User: The target is the Ltp-like helix-turn-helix region of a putative surface-exposed lipoprotein from Oceanobacillus. Where does my antibody Fv sit on it?

Target: MSVSQENAIRQAESYLDFSAFSKSGLIEQLEYEGFSKEDATFAVENIEVDWRAQAVLHAESYLDFSGFSRSGLIDQLLYEGHSEADANYAAEQVGL

Starting Fv: VH: EVQLVESGGALVQPGRSLRLSCAASGFTIKLDNMHWVRQAPGKGLEWVSGILADDGYVGYADSVKGRFTISRDNAKNSLYLQVNSLRAEDTALYYCVKFYQDSGSTSTSSNYETYWGQGTLVTVSS VL: DIVMTQFPLSLPVTPGEPASISCRSSQSLLRPLGGDRLDWYLQKPGQSPQLLIYLASNRSSGVPDRFSGSGSGTDFTLKISRVEAEDVGVYYCMQYFRGRTFGQGTRLEIK

Modelled complex:
Amino acid sequence: MSVSQENAIRQAESYLDFSAFSKSGLIEQLEYEGFSKEDATFAVENIEVDWRAQAVLHAESYLDFSGFSRSGLIDQLLYEGHSEADANYAAEQVGL
Amino acid sequence: EVQLVESGGALVQPGRSLRLSCAASGFTIKLDNMHWVRQAPGKGLEWVSGILADDGYVGYADSVKGRFTISRDNAKNSLYLQVNSLRAEDTALYYCVKFYQDSGSTSTSSNYETYWGQGTLVTVSS
Amino acid sequence: DIVMTQFPLSLPVTPGEPASISCRSSQSLLRPLGGDRLDWYLQKPGQSPQLLIYLASNRSSGVPDRFSGSGSGTDFTLKISRVEAEDVGVYYCMQYFRGRTFGQGTRLEIK
């Protein structure tokens, strides 16, 4: 594992400590930080993340201050890169 | 020690604008969801607006949507509320608030603490 | 929108006596995971609000044992087992199941 790959992993874990992400959303965030697509993808694929659980946490973040409908919340989660299955699961788990 | 200090409130005529500021210390504002809550004199609390830590998604109460804009400046560790087209019913003490985040499985900071500033007063009067 | 209704709105209490404040939501605040998204706040005269109870039943740091929260779903209660002079103020419930909405407040006064 290269130093760049190790740094990408540490950065990915740091983001997840503070915010919820979809898999593709976290890769995109790492690219924004200057990591190559290859290193960002490697990092996200080499950490143990329950992406379905991330969708639930992300849904709760949106509900923190907004009165989303079920369909509106699902649309927002899809926009952020969550799968349709995970977005629907998240809406169910937050009670919508 | 977490501190929130609001400023920018004033006495203004209807239709005018103000920019409310909230200086944060003791934490990094970009890492938390931030909120504005207001309280009209002698009345209850009303959530006004919020901004998410991660993607900067913003929410507004229906009563202020289209007139108010929340933003933050991470370099200055500050939260702002631009309040336009002010009406008499916007008269209130405006609080900057850091509500606790209900921790998920990945959060290491499960602190059930909520912090409020002292408030900044906006009075809208003819 | 979720409507939060408190009762009573005014609560005069003799020092040393118990007090009870009710909060009702227009829909359930219970998530499948993590419990009811209902907090209680106290605003003492001239002060900013302070968190008393989080997630319906948990006392915030430094809150005396005489305060307790109970209930689930749509009906919630804050109890003070023995009211003291320092408990004077306005009590608010707040939901954050979807958005953030406060009850109207219950003004507690010593009589």

Reply: It covers several helices and adjoining loops, including the target's aromatic F18, Y62, F65 and F68 and acidic E60, D64 and E80. Every structure and binding outcome here is computed, not measured. Numbering is sequential along each chain; binder residues carry VH or VL, and unprefixed residues are the target's.

User: The first step is VH V58→I + VL F97→P. The valine has no stable contact, while the phenylalanine rests on G95. True or false: predicted binding changes very little.

Reply: False; it deteriorates sharply, and no reliable pose emerges. Proline may distort CDR-L3, though the two changes cannot be separated.

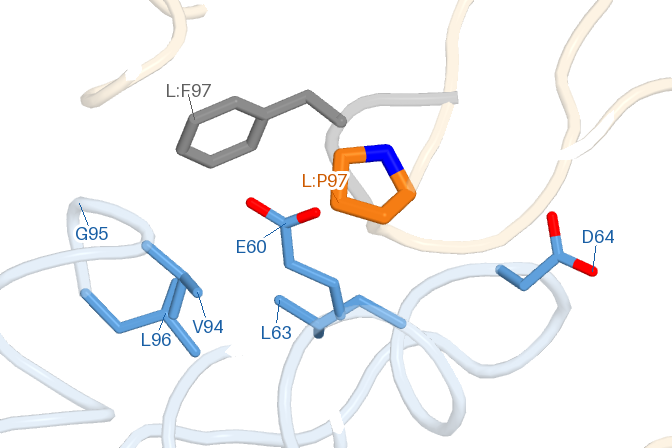
VL F97→P overlaid on the earlier pose near V94, G95 and L96, with the old side chain gray, the new one orange and target residues blue. The close-ups each come from a single predicted structure, whose polar contacts are dashed; the text counts only contacts that most of the models share.

User: VH G104 grazes L57, and VL G99 makes backbone hydrogen bonds with L63 and S66. Does VH G104→S + VL G99→N reduce affinity?

Reply: Yes, predicted affinity decreases, so the starting design stays. The pose is uncertain, but either loop may need glycine's small size or backbone freedom.

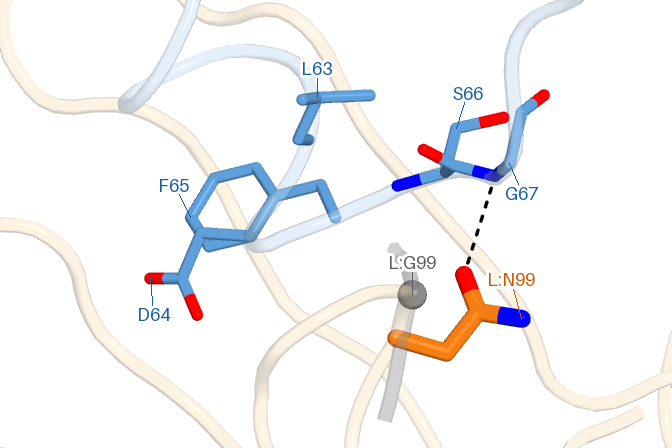
VL G99→N with target L63, D64 and S66.

User: VH D55 lies near the like-charged E80, and VL R37 forms a salt bridge with E60. After VH D55→K + VL R37→Y, how well does the Fv bind?

Reply: Better, by prediction, making this the best design so far. The lysine lies against Y79 and E80, and the tyrosine touches and hydrogen-bonds to E60. The pose shifts: VH Q101 bonds to S61 and VL L33 meets V56, while VL R31 loses V94 and VH D54 approaches E80. Replacing an acid beside E80 plausibly helps, but neither change is tested alone.

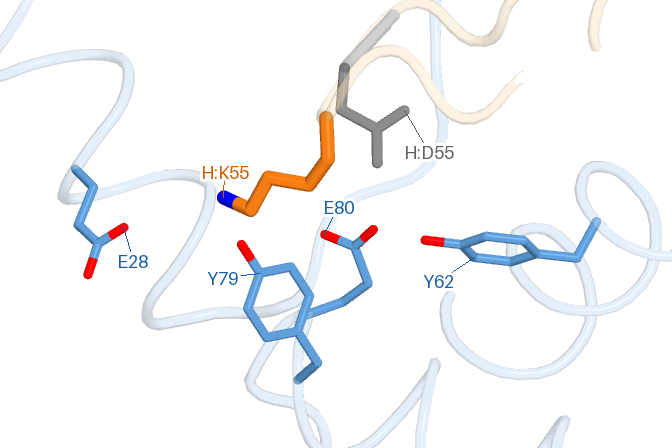
VH D55→K with target Y79 and E80.

User: VH S105 hydrogen-bonds to the backbone of E48. Can the VH S105→D variant out-bind the best design so far?

Reply: No, it is predicted to fall far short, with no dependable pose. Aspartate lacks serine's hydroxyl donor and may be repelled by this acidic surface.

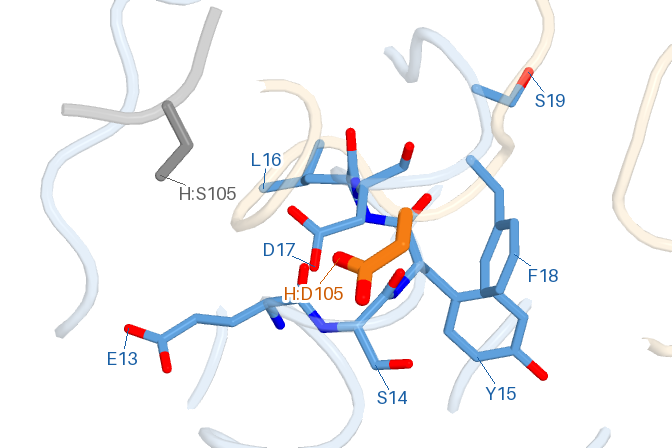
VH S105→D overlaid on the earlier pose near target E13, L16 and D17.

User: VH L31 contacts Y15 and F18, and VL P32 contacts Q93. True or false: VH L31→F + VL P32→V makes little difference to binding.

Reply: False; modelled binding is far worse. With no trustworthy pose, crowding by the ring and loss of proline's rigidity are only possibilities.

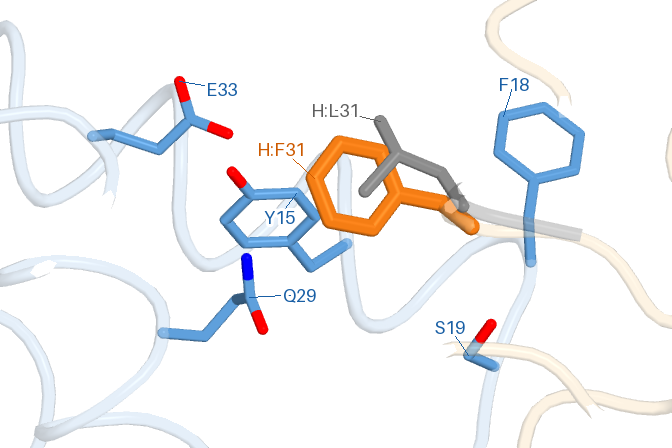
VH L31→F with target Y15, F18 and S19.

User: Does VH L31→R alone, replacing that same leucine against Y15 and F18, reduce affinity?

Reply: Yes, computed affinity drops steeply, and the Fv finds no convincing placement. A long, charged side chain probably fits poorly against this aromatic patch.

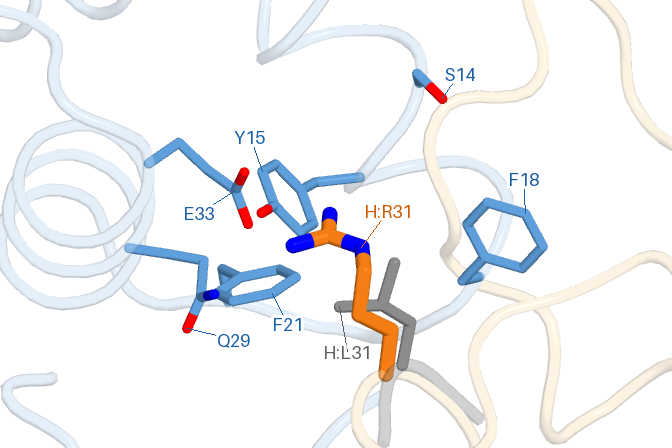
VH L31→R overlaid on the earlier pose near target Y15 and F18.

User: VH D54 sits close to the negative charge of E80. How well does the Fv bind after VH D54→F?

Reply: Far better than before, the prediction says, and the change is carried forward. The ring nestles against Y15, S19, F21 and Q29. VH K55 gains a hydrogen bond to the Y79 backbone, while VL R98 leaves L63. This single change likely both relieves repulsion and fills a partly aromatic patch.

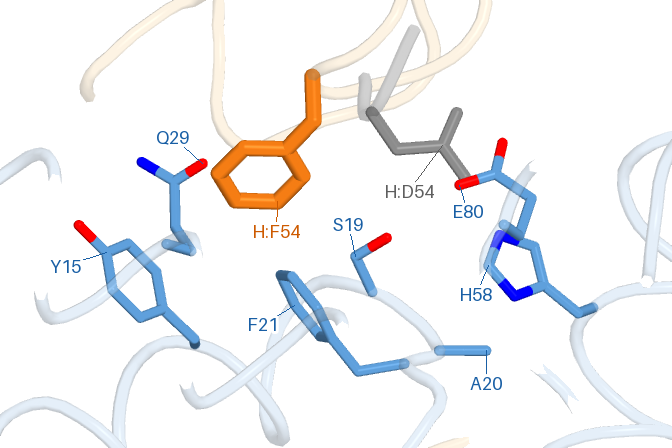
VH D54→F with target Y15, S19, F21, Q29 and E80.

User: VH F54 now occupies that patch, and VH S109 just brushes D17. Can VH F54→W + VH S109→I out-bind the best design so far?

Reply: No, its predicted binding falls short. Tryptophan keeps Y15, F21 and Q29 but loses S19, and isoleucine makes no lasting contact. The larger ring may fit less well, though the paired change clouds this, and CDR-H3 actually gains hydrogen bonds.

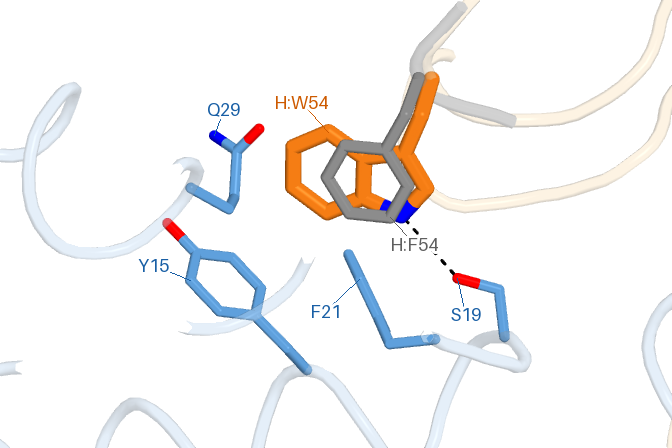
VH F54→W with target Y15, S19, F21 and Q29.

User: True or false: VH S109→R, replacing the serine that brushes D17, changes binding very little.

Reply: True, as modelled, and the serine stays. Arginine finds no steady partner, suggesting that positive charge alone is not enough, even near an acid.

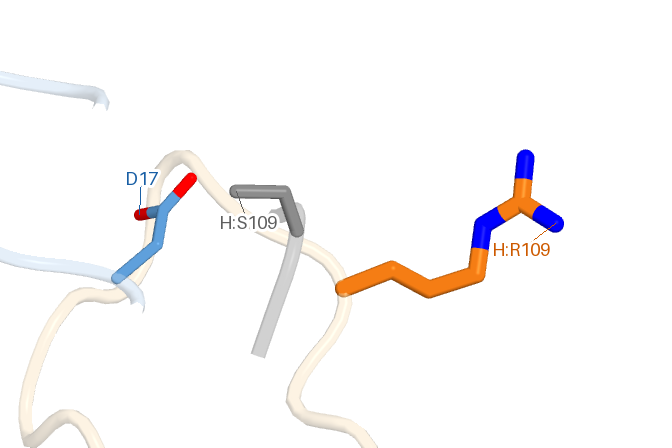
VH S109→R with target D17.

User: VH G104 skims L16, Q54 and L57, and VL P32 rests on Q93. Does VH G104→M + VL P32→T reduce affinity?

Reply: Yes, a large decrease is predicted. The Fv adopts a different pose, with methionine on Q11 and threonine hydrogen-bonded to E48. The earlier arrangement may depend on the glycine, the proline or both.

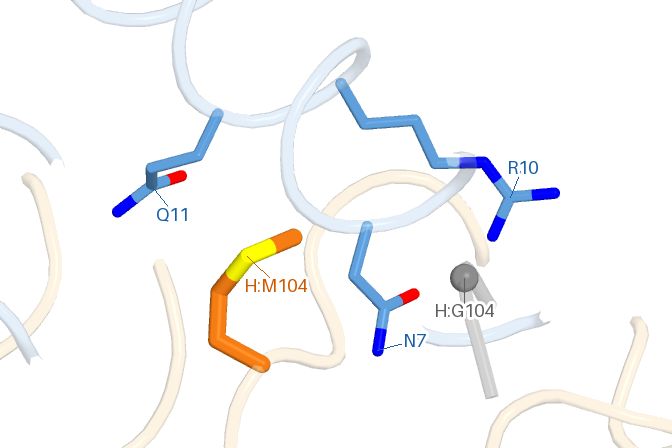
VH G104→M near target N7, R10 and Q11, with the old binder overlaid on the new pose.

User: VH L31 touches Y15 and F18, while VH L52 touches S61, Y62 and F65. After VH L31→A + VH L52→M, how well does the Fv bind?

Reply: It is expected to bind better, and becomes the best design so far. Alanine keeps Y15 and its backbone hydrogen-bonds to S19, while methionine retains leucine's partners. VH K55 loses its bond to Y79. A smaller side chain may let CDR-H1 settle closer, or flexible methionine may fit better; the credit belongs to the pair.

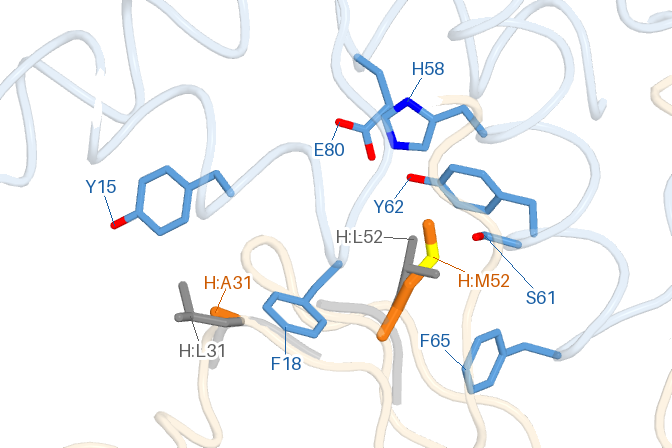
VH L31→A + VH L52→M with target Y15, F18, S61, Y62 and F65.

User: VH T108 has no consistent target contact. Can VH T108→F out-bind that design?

Reply: No, they tie in the prediction, so threonine remains. The ring reaches E13, but a charged side chain probably offers it little useful burial.

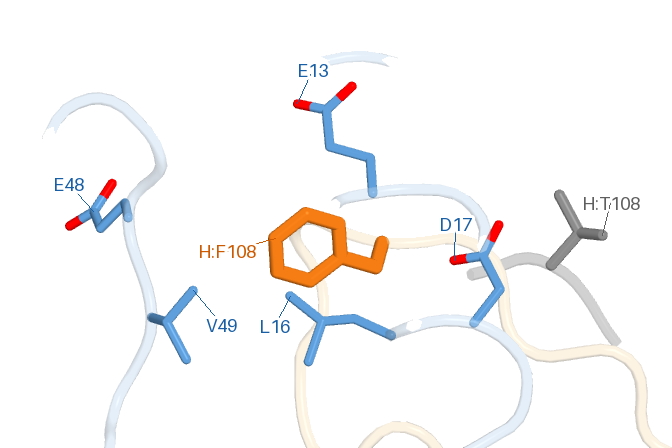
VH T108→F near target E13, L16 and D17, with the old binder overlaid on the new pose.

User: VH A31 engages Y15 and S19, and VH N33 leans on F65. True or false: VH A31→F + VH N33→D leaves binding much the same.

Reply: False; predicted binding deteriorates. Phenylalanine touches Y15 and F18 without the S19 bond, and VH Y57 loses its bond to S66. Aspartate keeps F65 but sits near D64. Repulsion, extra bulk or both could be responsible.

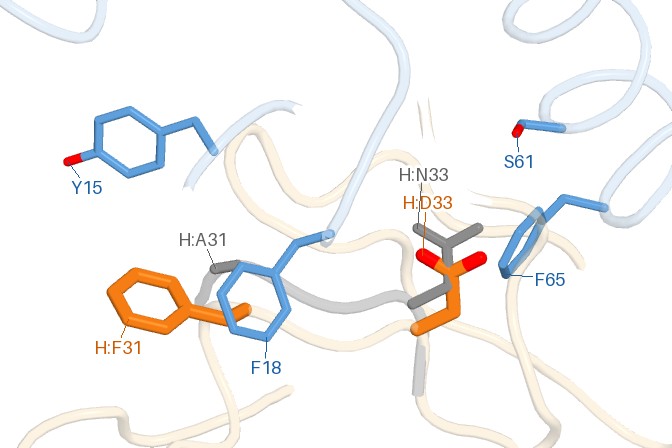
VH A31→F + VH N33→D with target Y15, F18 and F65.

User: VL R98 hydrogen-bonds to the V94 backbone. Does VL R98→V reduce affinity?

Reply: No, computed affinity seems steady, and the change is not kept. Valine only grazes L63, S66 and G67, while VL G99 gains a backbone bond with D64 that may offset the loss.

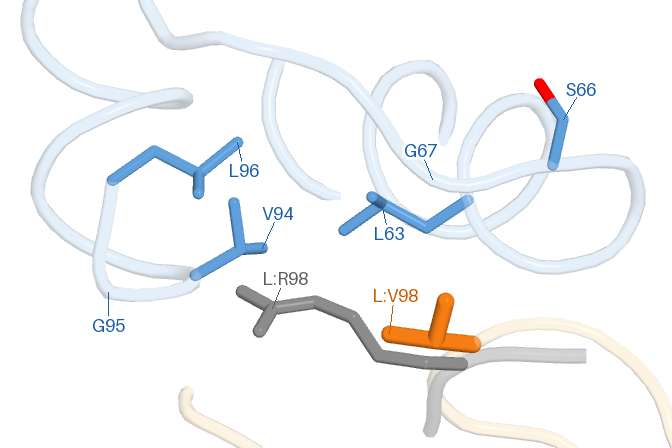
VL R98→V with target L63, S66, G67 and V94.

User: VH Y57 lies against Y62, F65, S66 and F68, hydrogen-bonding to S66. How well does the Fv bind after VH Y57→F?

Reply: Less well, according to the prediction. The ring keeps its aromatic neighbours and reaches Q76, but the S66 bond disappears, as do those from VH A31 to S19 and VL Y37 to E60. A new salt bridge from VH K55 to E28 apparently cannot compensate. The hydroxyl likely helps align the interface.

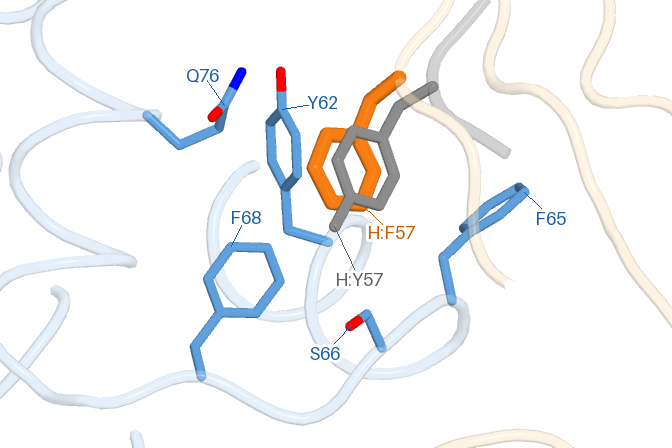
VH Y57→F with target Y62, F65, S66, F68 and Q76.

User: Which design is best overall, and what does this target want?

Reply: The best carries VH L31→A + VH L52→M + VH D54→F + VH D55→K + VL R37→Y. It has a confidently modelled interface and is predicted to bind far better than the start.

Final Fv: VH: EVQLVESGGALVQPGRSLRLSCAASGFTIKADNMHWVRQAPGKGLEWVSGIMAFKGYVGYADSVKGRFTISRDNAKNSLYLQVNSLRAEDTALYYCVKFYQDSGSTSTSSNYETYWGQGTLVTVSS VL: DIVMTQFPLSLPVTPGEPASISCRSSQSLLRPLGGDYLDWYLQKPGQSPQLLIYLASNRSSGVPDRFSGSGSGTDFTLKISRVEAEDVGVYYCMQYFRGRTFGQGTRLEIK

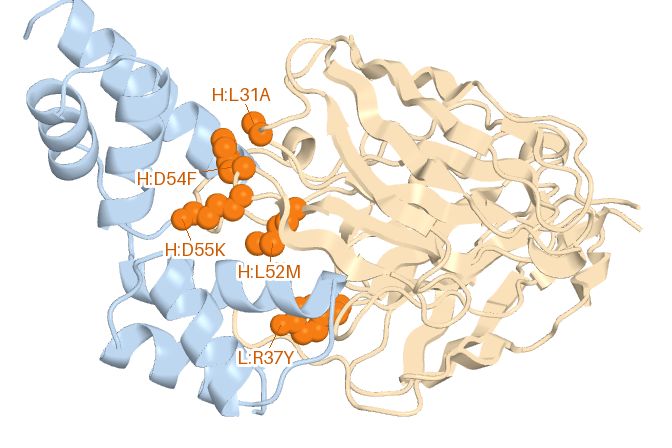
The final complex, with the target pale blue, the binder pale orange and side chains that differ from the start as orange spheres.

The predictions favor aromatic contacts from CDR-H2, most clearly phenylalanine at VH 54 against Y15 and F21, and tyrosine at VH 57, whose hydroxyl reaches S66. Paired changes support a small residue at VH 31, a flexible hydrophobic one at VH 52, lysine at VH 55 beside E80, and tyrosine at VL 37 bonding to E60. Salt bridges from VH K30 to E33, VL R31 to E60 and VL R100 to D64 add to the interface, though no step tests them.

The predictions disfavor acids at VH 54 and VH 105, and possibly VH 33 and VH 55, along with arginine and perhaps other bulky residues at VH 31. Less certainly, they favor keeping the loop residues VH G104, VL P32, VL F97 and VL G99.